The target is a hydrogenase maturation protease from Pseudomonadota.

Target sequence: MPLPPVLVLACGNPSRGDDALGPLLLERLQNWLDGAGLAAGFELIGDFQLQIEHALDLVGRHLVLFIDAGEQTAAPYVFRQARAAGAGAASPSTHALSPEAVLAVLPRIDHEAPPPAFVLCVRGESFALGEGLSAAASSHADAAFELLQFLCRAAERDVWLTRLGAGE

Starting minibinder sequence: SEEEKLEFLREFLRVVLERIRERRERLGGEGGDGLSPFELELIERAVEALEDEDVSEEELEELMEEFREERARIRAEQ

Structure prediction before any mutation:
Amino acid sequence: MPLPPVLVLACGNPSRGDDALGPLLLERLQNWLDGAGLAAGFELIGDFQLQIEHALDLVGRHLVLFIDAGEQTAAPYVFRQARAAGAGAASPSTHALSPEAVLAVLPRIDHEAPPPAFVLCVRGESFALGEGLSAAASSHADAAFELLQFLCRAAERDVWLTRLGAGE
Amino acid sequence: SEEEKLEFLREFLRVVLERIRERRERLGGEGGDGLSPFELELIERAVEALEDEDVSEEELEELMEEFREERARIRAEQ
Repeated sequence: MPLPPVLVLACGNPSRGDDALGPLLLERLQNWLDGAGLAAGFELIGDFQLQIEHALDLVGRHLVLFIDAGEQTAAPYVFRQARAAGAGAASPSTHALSPEAVLAVLPRIDHEAPPPAFVLCVRGESFALGEGLSAAASSHADAAFELLQFLCRAAERDVWLTRLGAGE
Repeated sequence: SEEEKLEFLREFLRVVLERIRERRERLGGEGGDGLSPFELELIERAVEALEDEDVSEEELEELMEEFREERARIRAEQ
């Protein structure tokens, strides 16, 4: 099987209220990609948080989208570009990394430049253990999903750049 | 430096192997449950490479690429 050119990596703990936004959006996106006949172009990966070995999953990609939730993110979501952090931002023993840190690992394990990368951070209101998704977060997720559908119908760097700042 | 790059690659490979071992333990044992025969061969080669004080950067990079391909293949089959 050829390597899907687009990687979508969503992080969050579904047991902690609105931190479920990443995993929920990933599940909705998988279902929609299947129904739209677009799934072959995408690989979807979920985890509780970013880890250094996720740098392996970035190798050879055309585009990367990170998805997570943020309490201090402007509602409903922020869509931004991520660039590799400076040298020494992460070591193999580092736990819980930013997208910028994971991108910075790539040139240290491969000789190719990091792929174009973007972050969709969805506003969450409450992250308490044992809570379900808040009504506000559900509304924010609906708005973010409309962006995801647009991005995945036209999965090109220059198209994604036109949507920076969407949701603000 | 070249020495720092090689040590980073070694440590990164150790983390990859640890994550694979953790997955095996959650799936019920060391018998390779949940691992492909190719992945088991890669693990064996990686262990040998990490024990080799003369291992080259190129050899470690080749192993990393093979692990990346196998991770993608496994996810595609789920």

Every structure and binding change described here is a computational prediction, not an experimental observation.

## Step 1: E11K and A72G

What happens with E11K in the binder's first helix and A72G in its third? Predicted binding is about the same, so the starting sequence remains the working design. Lys11 rests against the target's Pro92 as Glu11 did, suggesting that charge matters little there. Ala72 only grazed the target's Leu3 and Glu43, leaving little to lose.

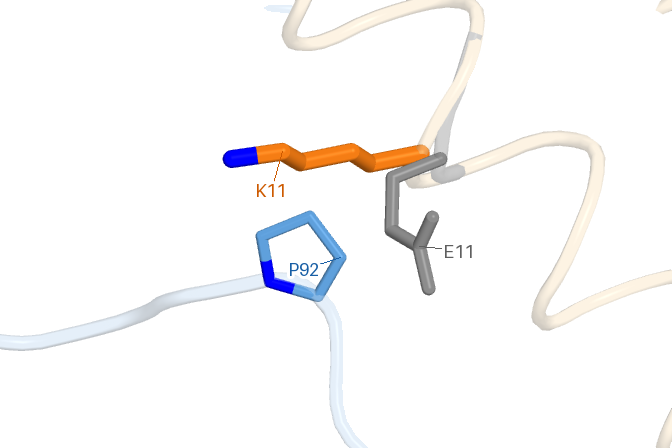
E11K beside the target's Pro92, with the old side chain gray, the new one orange and target residues blue. Throughout, dashed lines are the polar contacts of just the one model drawn; the discussion ignores those that don't recur across predictions.

## Step 2: A72R

How does A72R fare? Predicted binding is stronger, and the mutation joins the working design. Reaching much farther than alanine, Arg72 forms a salt bridge with the target's Glu43, hydrogen-bonds to its Pro2 backbone and lies against its Leu3. These gains apparently outweigh any repulsion from the target's nearby Arg61.

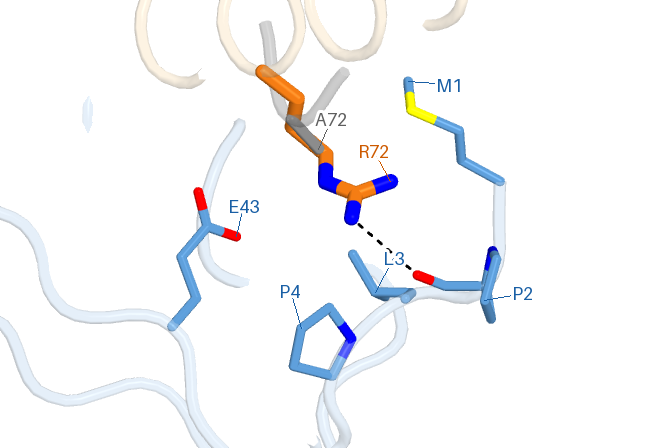
A72R with the target's Pro2, Leu3 and Glu43.

## Step 3: R68W

What does R68W do to the third helix? It makes predicted binding far weaker and is dropped. Arg68 lay against the target's Leu56 and Val59, whereas the variant cannot be placed reliably on the target. Those neighbors are hydrophobic, but a broad, rigid ring may not fit where a flexible chain did.

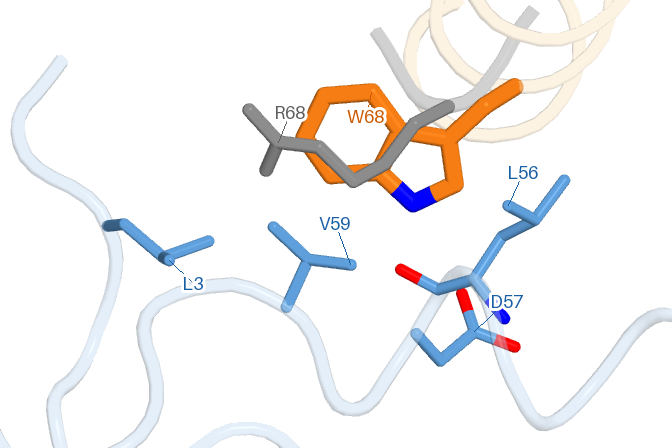
R68W near the target's Leu56, Asp57 and Val59.

## Step 4: E11D and V15A

What comes of shortening two first-helix side chains with E11D and V15A? Predicted binding holds steady, and the working design stays as it is. Both new residues still touch the target's Pro92. Ala15 loses valine's contact with the target's Ile52, while the binder's Arg19 gains one with Gln51, perhaps compensating.

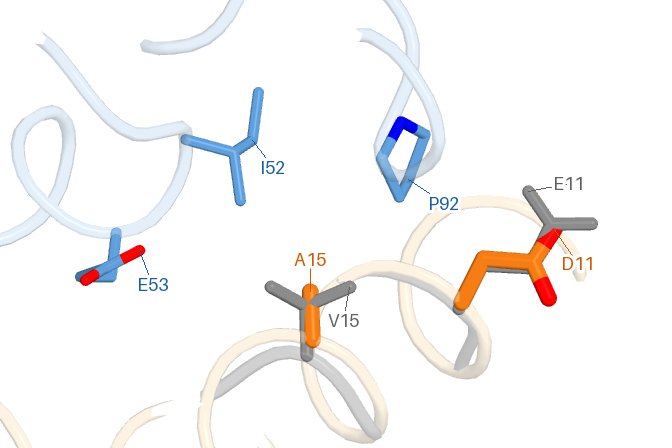
V15A and E11D with the target's Ile52, Glu53 and Pro92.

## Step 5: F12A and V15Y

How do F12A and V15Y work together? The pair gives far weaker predicted binding and is discarded. Phe12 sat among the target's Ile52, Glu53, Leu56, Val105 and Ile109, and Val15 against Ile52 and Pro92. The variant has no dependable binding mode. Alanine could leave a cavity and tyrosine could crowd its neighbors, but their effects cannot be separated.

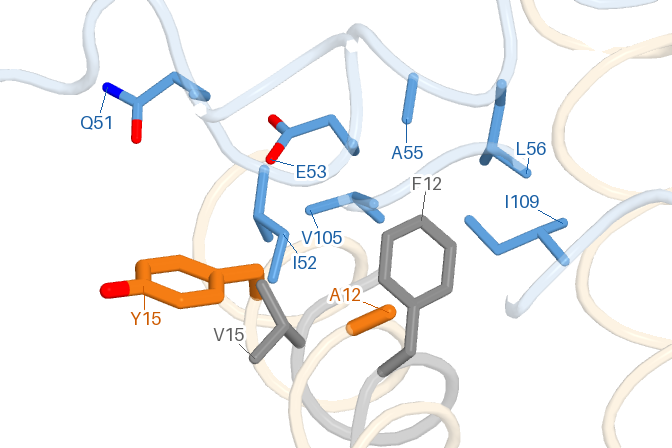
F12A and V15Y among the target's Ile52, Leu56, Val105 and Ile109.

## Step 6: F8H and R68L

What about F8H with R68L, one mutation in each contacting helix? Predicted binding becomes much weaker, so neither is kept. Phe8 nestled against the target's Pro92, Val105, Arg108 and Ile109, a largely nonpolar surface that may suit polar histidine poorly. Leucine could also disturb the fit Arg68 had against Leu56 and Val59. With the variant's placement uncertain, either could be responsible.

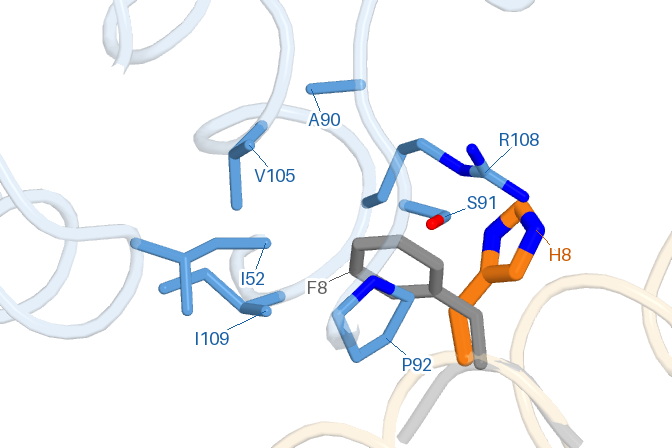
F8H, overlaid on the earlier design's pose, with the target's Pro92, Val105, Arg108 and Ile109.

## Step 7: R73L and R75Q

What follows when R73L and R75Q remove two positive charges from the third helix? Weaker binding is predicted, and both arginines stay. Arg73 had no consistent contact, but Arg75 formed salt bridges with the target's Glu43 and Asp57 and touched Ile45. Neutral glutamine cannot form such bridges, making it the likelier cause, though the mutations come together and the new pose is uncertain.

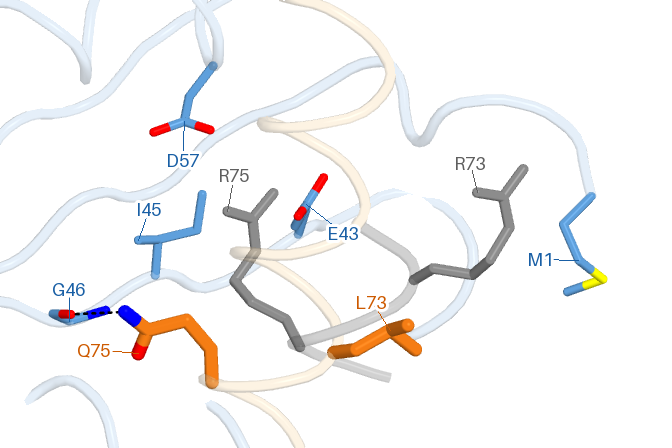
R75Q and R73L with the target's Glu43, Ile45 and Asp57.

## Step 8: F12R

What is the effect of F12R? Predicted binding is far weaker, and the mutation is set aside. No reliable pose emerges. Arginine would bring a charge into the hydrophobic patch that Phe12 covers, around the target's Ile52, Leu56, Val105 and Ile109, which is probably costly.

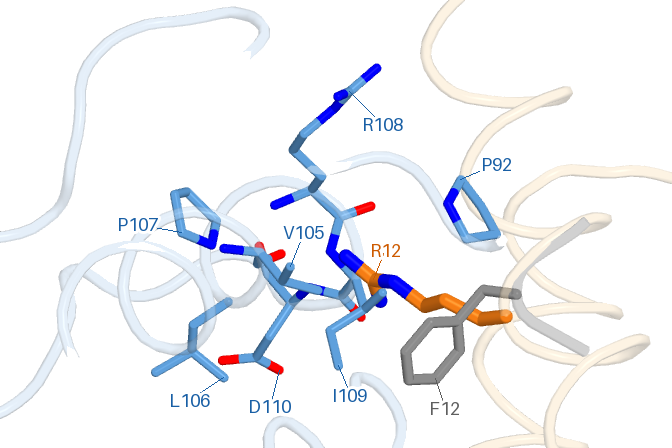
F12R, overlaid on the earlier design's pose, near the target's Val105, Arg108 and Ile109.

## Step 9: F12W

And F12W, which keeps the side chain aromatic? This too leaves predicted binding much weaker, so Phe12 stays. The variant's position on the target is again uncertain. Tryptophan may be too large for the space between the target's Ile52, Leu56 and Ile109, suggesting that shape matters here as well as hydrophobicity.

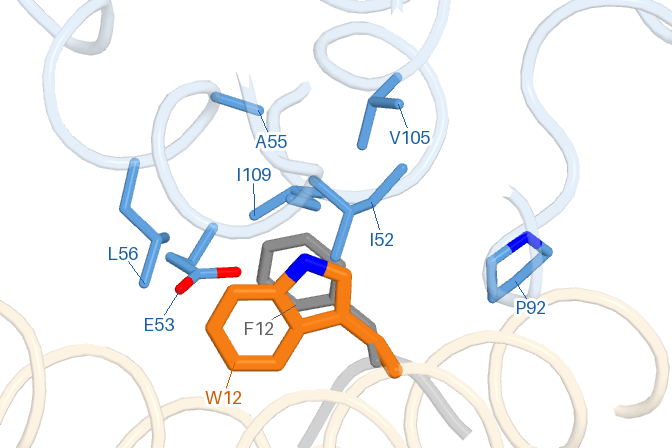
F12W among the target's Ile52, Leu56, Val105 and Ile109.

## Step 10: R71M

How does the third helix take R71M? Predicted binding is essentially unchanged, and the mutation is not adopted. Arg71 touched the target's Leu56 and formed a salt bridge with Asp57, while Met71 only brushes Glu53 and Leu56. The bridge may be worth little, or a new hydrogen bond from the binder's Arg68 to the target's Val59 backbone may offset its loss.

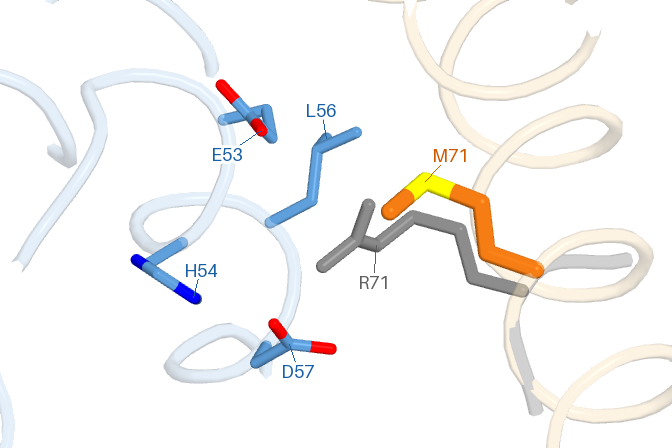
R71M with the target's Glu53, Leu56 and Asp57.

## Step 11: M64W and R72S

Where do M64W and R72S lead? They lead to weaker predicted binding and are left behind. Serine is too short and uncharged to reproduce Arg72's contacts with the target's Pro2, Leu3 and Glu43, so it plausibly undoes the gain of step 2. Met64 only skimmed the target's Leu56, and without a trustworthy pose tryptophan's part is unclear.

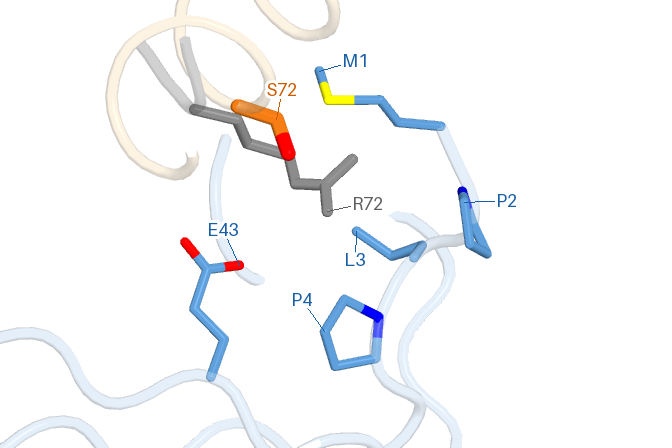
R72S, overlaid on the earlier design's pose, with the target's Pro2, Leu3 and Glu43.

## Step 12: F8W and V15I

What if F8W and V15I enlarge two first-helix side chains? Predicted binding grows stronger, and both enter the working design. Trp8 keeps phenylalanine's contacts with the target's Pro92, Val105, Arg108 and Ile109 and adds Ile52 and Ser91. Ile15 keeps Ile52 and Pro92 and reaches Ser93 and Thr94.

Elsewhere, the binder's Phe12 loses touch with Val105, and Arg72 gains a hydrogen bond to the target's Met1 backbone. Fuller coverage of the Pro92 loop probably explains the gain, though neither mutation can be credited alone.

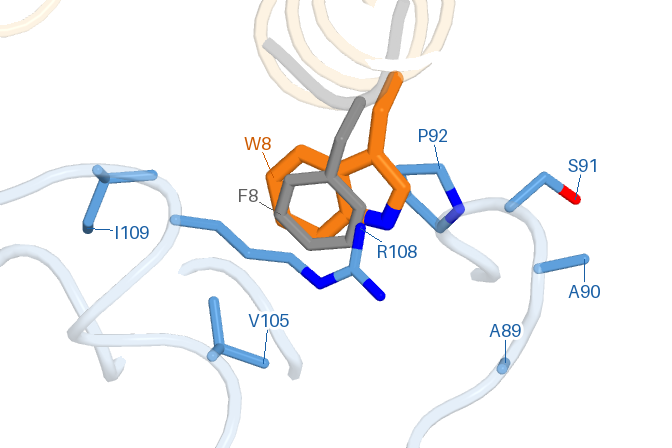
F8W with the target's Ser91, Pro92, Val105, Arg108 and Ile109.

## Step 13: I15W

What does a further enlargement, I15W, bring? Far weaker binding is predicted, so Ile15 remains. Isoleucine fitted against the target's Ile52, Pro92, Ser93 and Thr94, whereas the tryptophan variant finds no convincing pose. Since alanine, valine and isoleucine have all been accommodated here, the double ring probably exceeds the available room.

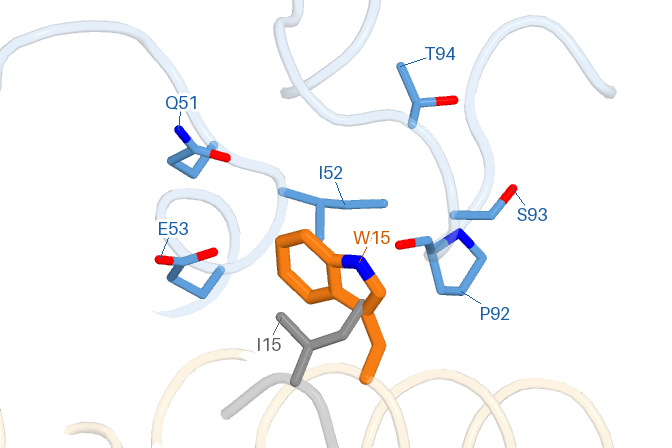
I15W with the target's Ile52, Pro92, Ser93 and Thr94.

## Step 14: F12H and E61I

How does the binder respond to F12H and the third-helix mutation E61I? Predicted binding turns out much weaker, and neither is retained. The binder's Glu61 barely reached the target's His111, while Phe12 pressed against Ile52, Glu53, Leu56 and Ile109. The variant's pose is unreliable, but the earlier results at position 12 point toward the smaller, more polar histidine as the main cause.

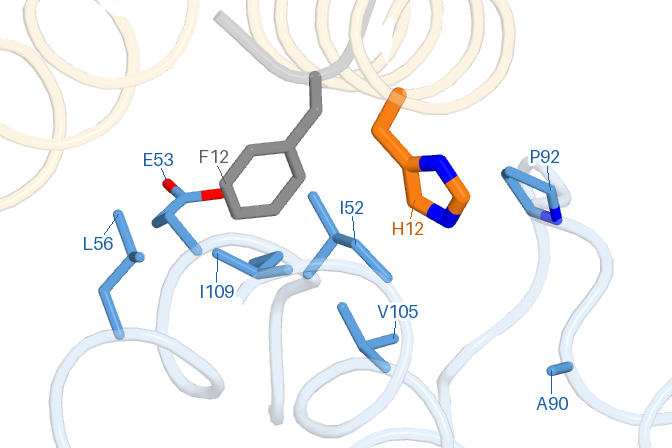
F12H among the target's Ile52, Glu53, Leu56 and Ile109.

## Step 15: R68I and R72F

What happens when R68I and R72F make the third helix more hydrophobic? The result is far weaker predicted binding, and the working design is unchanged. Phenylalanine cannot supply Arg72's salt bridge to the target's Glu43 or its hydrogen bonds to the Met1 and Pro2 backbone. Branched isoleucine may also sit poorly where Arg68 met Leu56 and Val59. No dependable pose is available to distinguish these explanations.

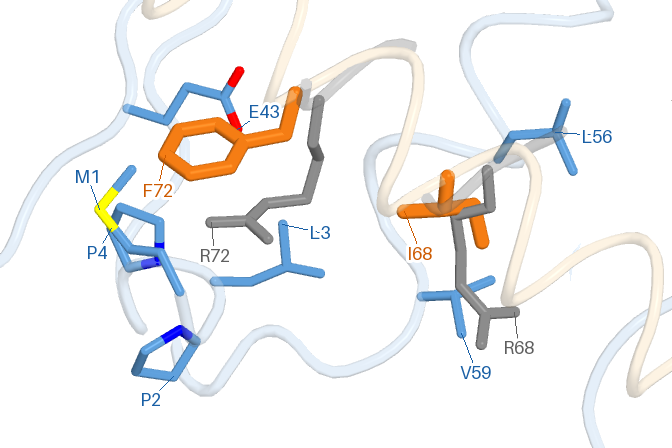
R72F and R68I with the target's Leu3, Glu43, Leu56 and Val59.

## Step 16: M64I and R68G

What do M64I and R68G do in the same helix? Predicted binding is stronger, and both are carried into the working design. Ile64 touches the target's Ile109, as Met64 had come to do, while Gly68 gives up Val59 and only grazes Leu56. Other contacts disappear too: the binder's Ile15 with Ser93, Val16 with Leu56, and Arg72 with Met1.

The contacts do not explain this gain. Removing bulk at position 68 might let the helix settle better, but that effect is not separated from M64I.

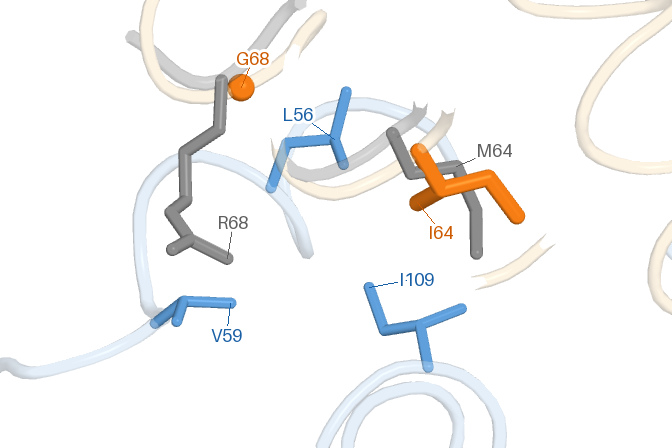
M64I and R68G with the target's Leu56, Val59 and Ile109.

## Step 17: W8I and R71K

How do W8I and R71K compare with the working design? Their predicted binding is far weaker, so both are dropped, and the variant cannot be placed with confidence. Isoleucine is unlikely to span Trp8's broad footprint around the target's Pro92, Val105 and Ile109. Lysine keeps the charge that Arg71 offered the target's Asp57, and even methionine was tolerated there earlier, so W8I is the likelier cause.

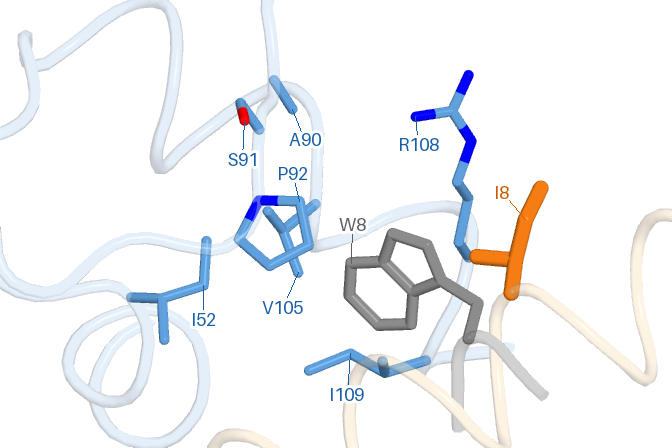
W8I with the target's Ile52, Pro92, Val105, Arg108 and Ile109.

## Step 18: R19H and R75H

What changes with a histidine in each contacting helix, through R19H and R75H? Predicted binding is weaker, and the arginines are kept. Arg19 hydrogen-bonded to the target's Gln51 and formed a salt bridge with Glu53. His19 touches both and hydrogen-bonds to Glu53, but the bridge is gone. His75 still touches Ile45 but loses the bridges to Glu43 and Asp57.

The binder's Trp8 also loses Ser91, and its Glu61 loses a hydrogen bond to His111. Shorter and mostly neutral, histidine seems a poor substitute beside these acidic residues, though each position's share is unknown.

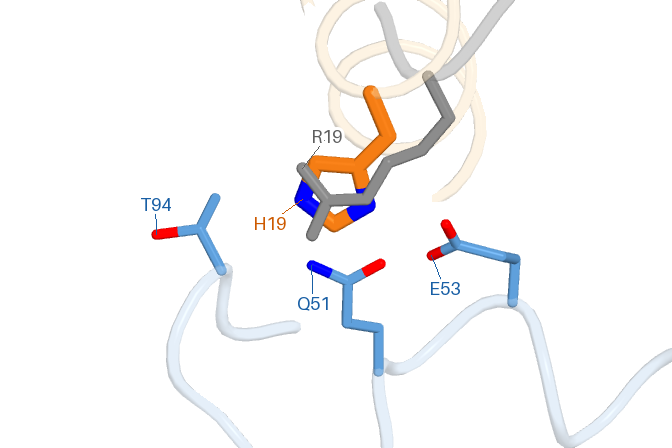
R19H with the target's Gln51, Glu53 and Thr94.

## The final design

The best design is the one from step 16, carrying F8W, V15I, M64I, R68G and A72R. Its predicted binding is far stronger than the starting design's, and its interface is modelled with confidence.

Final sequence: SEEEKLEWLREFLRIVLERIRERRERLGGEGGDGLSPFELELIERAVEALEDEDVSEEELEELIEEFGEERRRIRAEQ

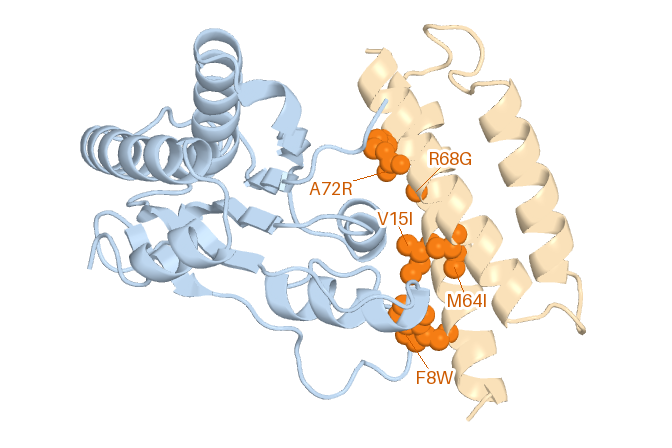
The whole final complex, with the target pale blue, the binder pale orange and the side chains that differ from the start as orange spheres.

## What this target wants

The predictions favor a closely fitted hydrophobic face on the binder's first helix. Phe12 covers the target's Ile52, Leu56 and Ile109, and every variant replacing it has far weaker predicted binding. Position 8 suits a large aromatic and position 15 a modest aliphatic, with Trp8 and Ile15 the best pairing tried against the target's Pro92 loop. Position 11 appears to accept either charge.

Around this face, the predictions favor long, positive side chains: Arg19 for the target's Glu53, and Arg75 for Glu43 and Asp57. Arg72 gives the only gain traced to a single mutation, although in the final model it rests on the target's Leu3 without its earlier salt bridge. Arg71 seems more dispensable, and Ile64 with Gly68 is favored as a pair.

The models argue against charge, polarity or a change of size at position 12, tryptophan at 15, bulky hydrophobic residues at 68, and short or neutral replacements for the arginines at 19, 72 and 75, though several of these cautions rest on paired mutations.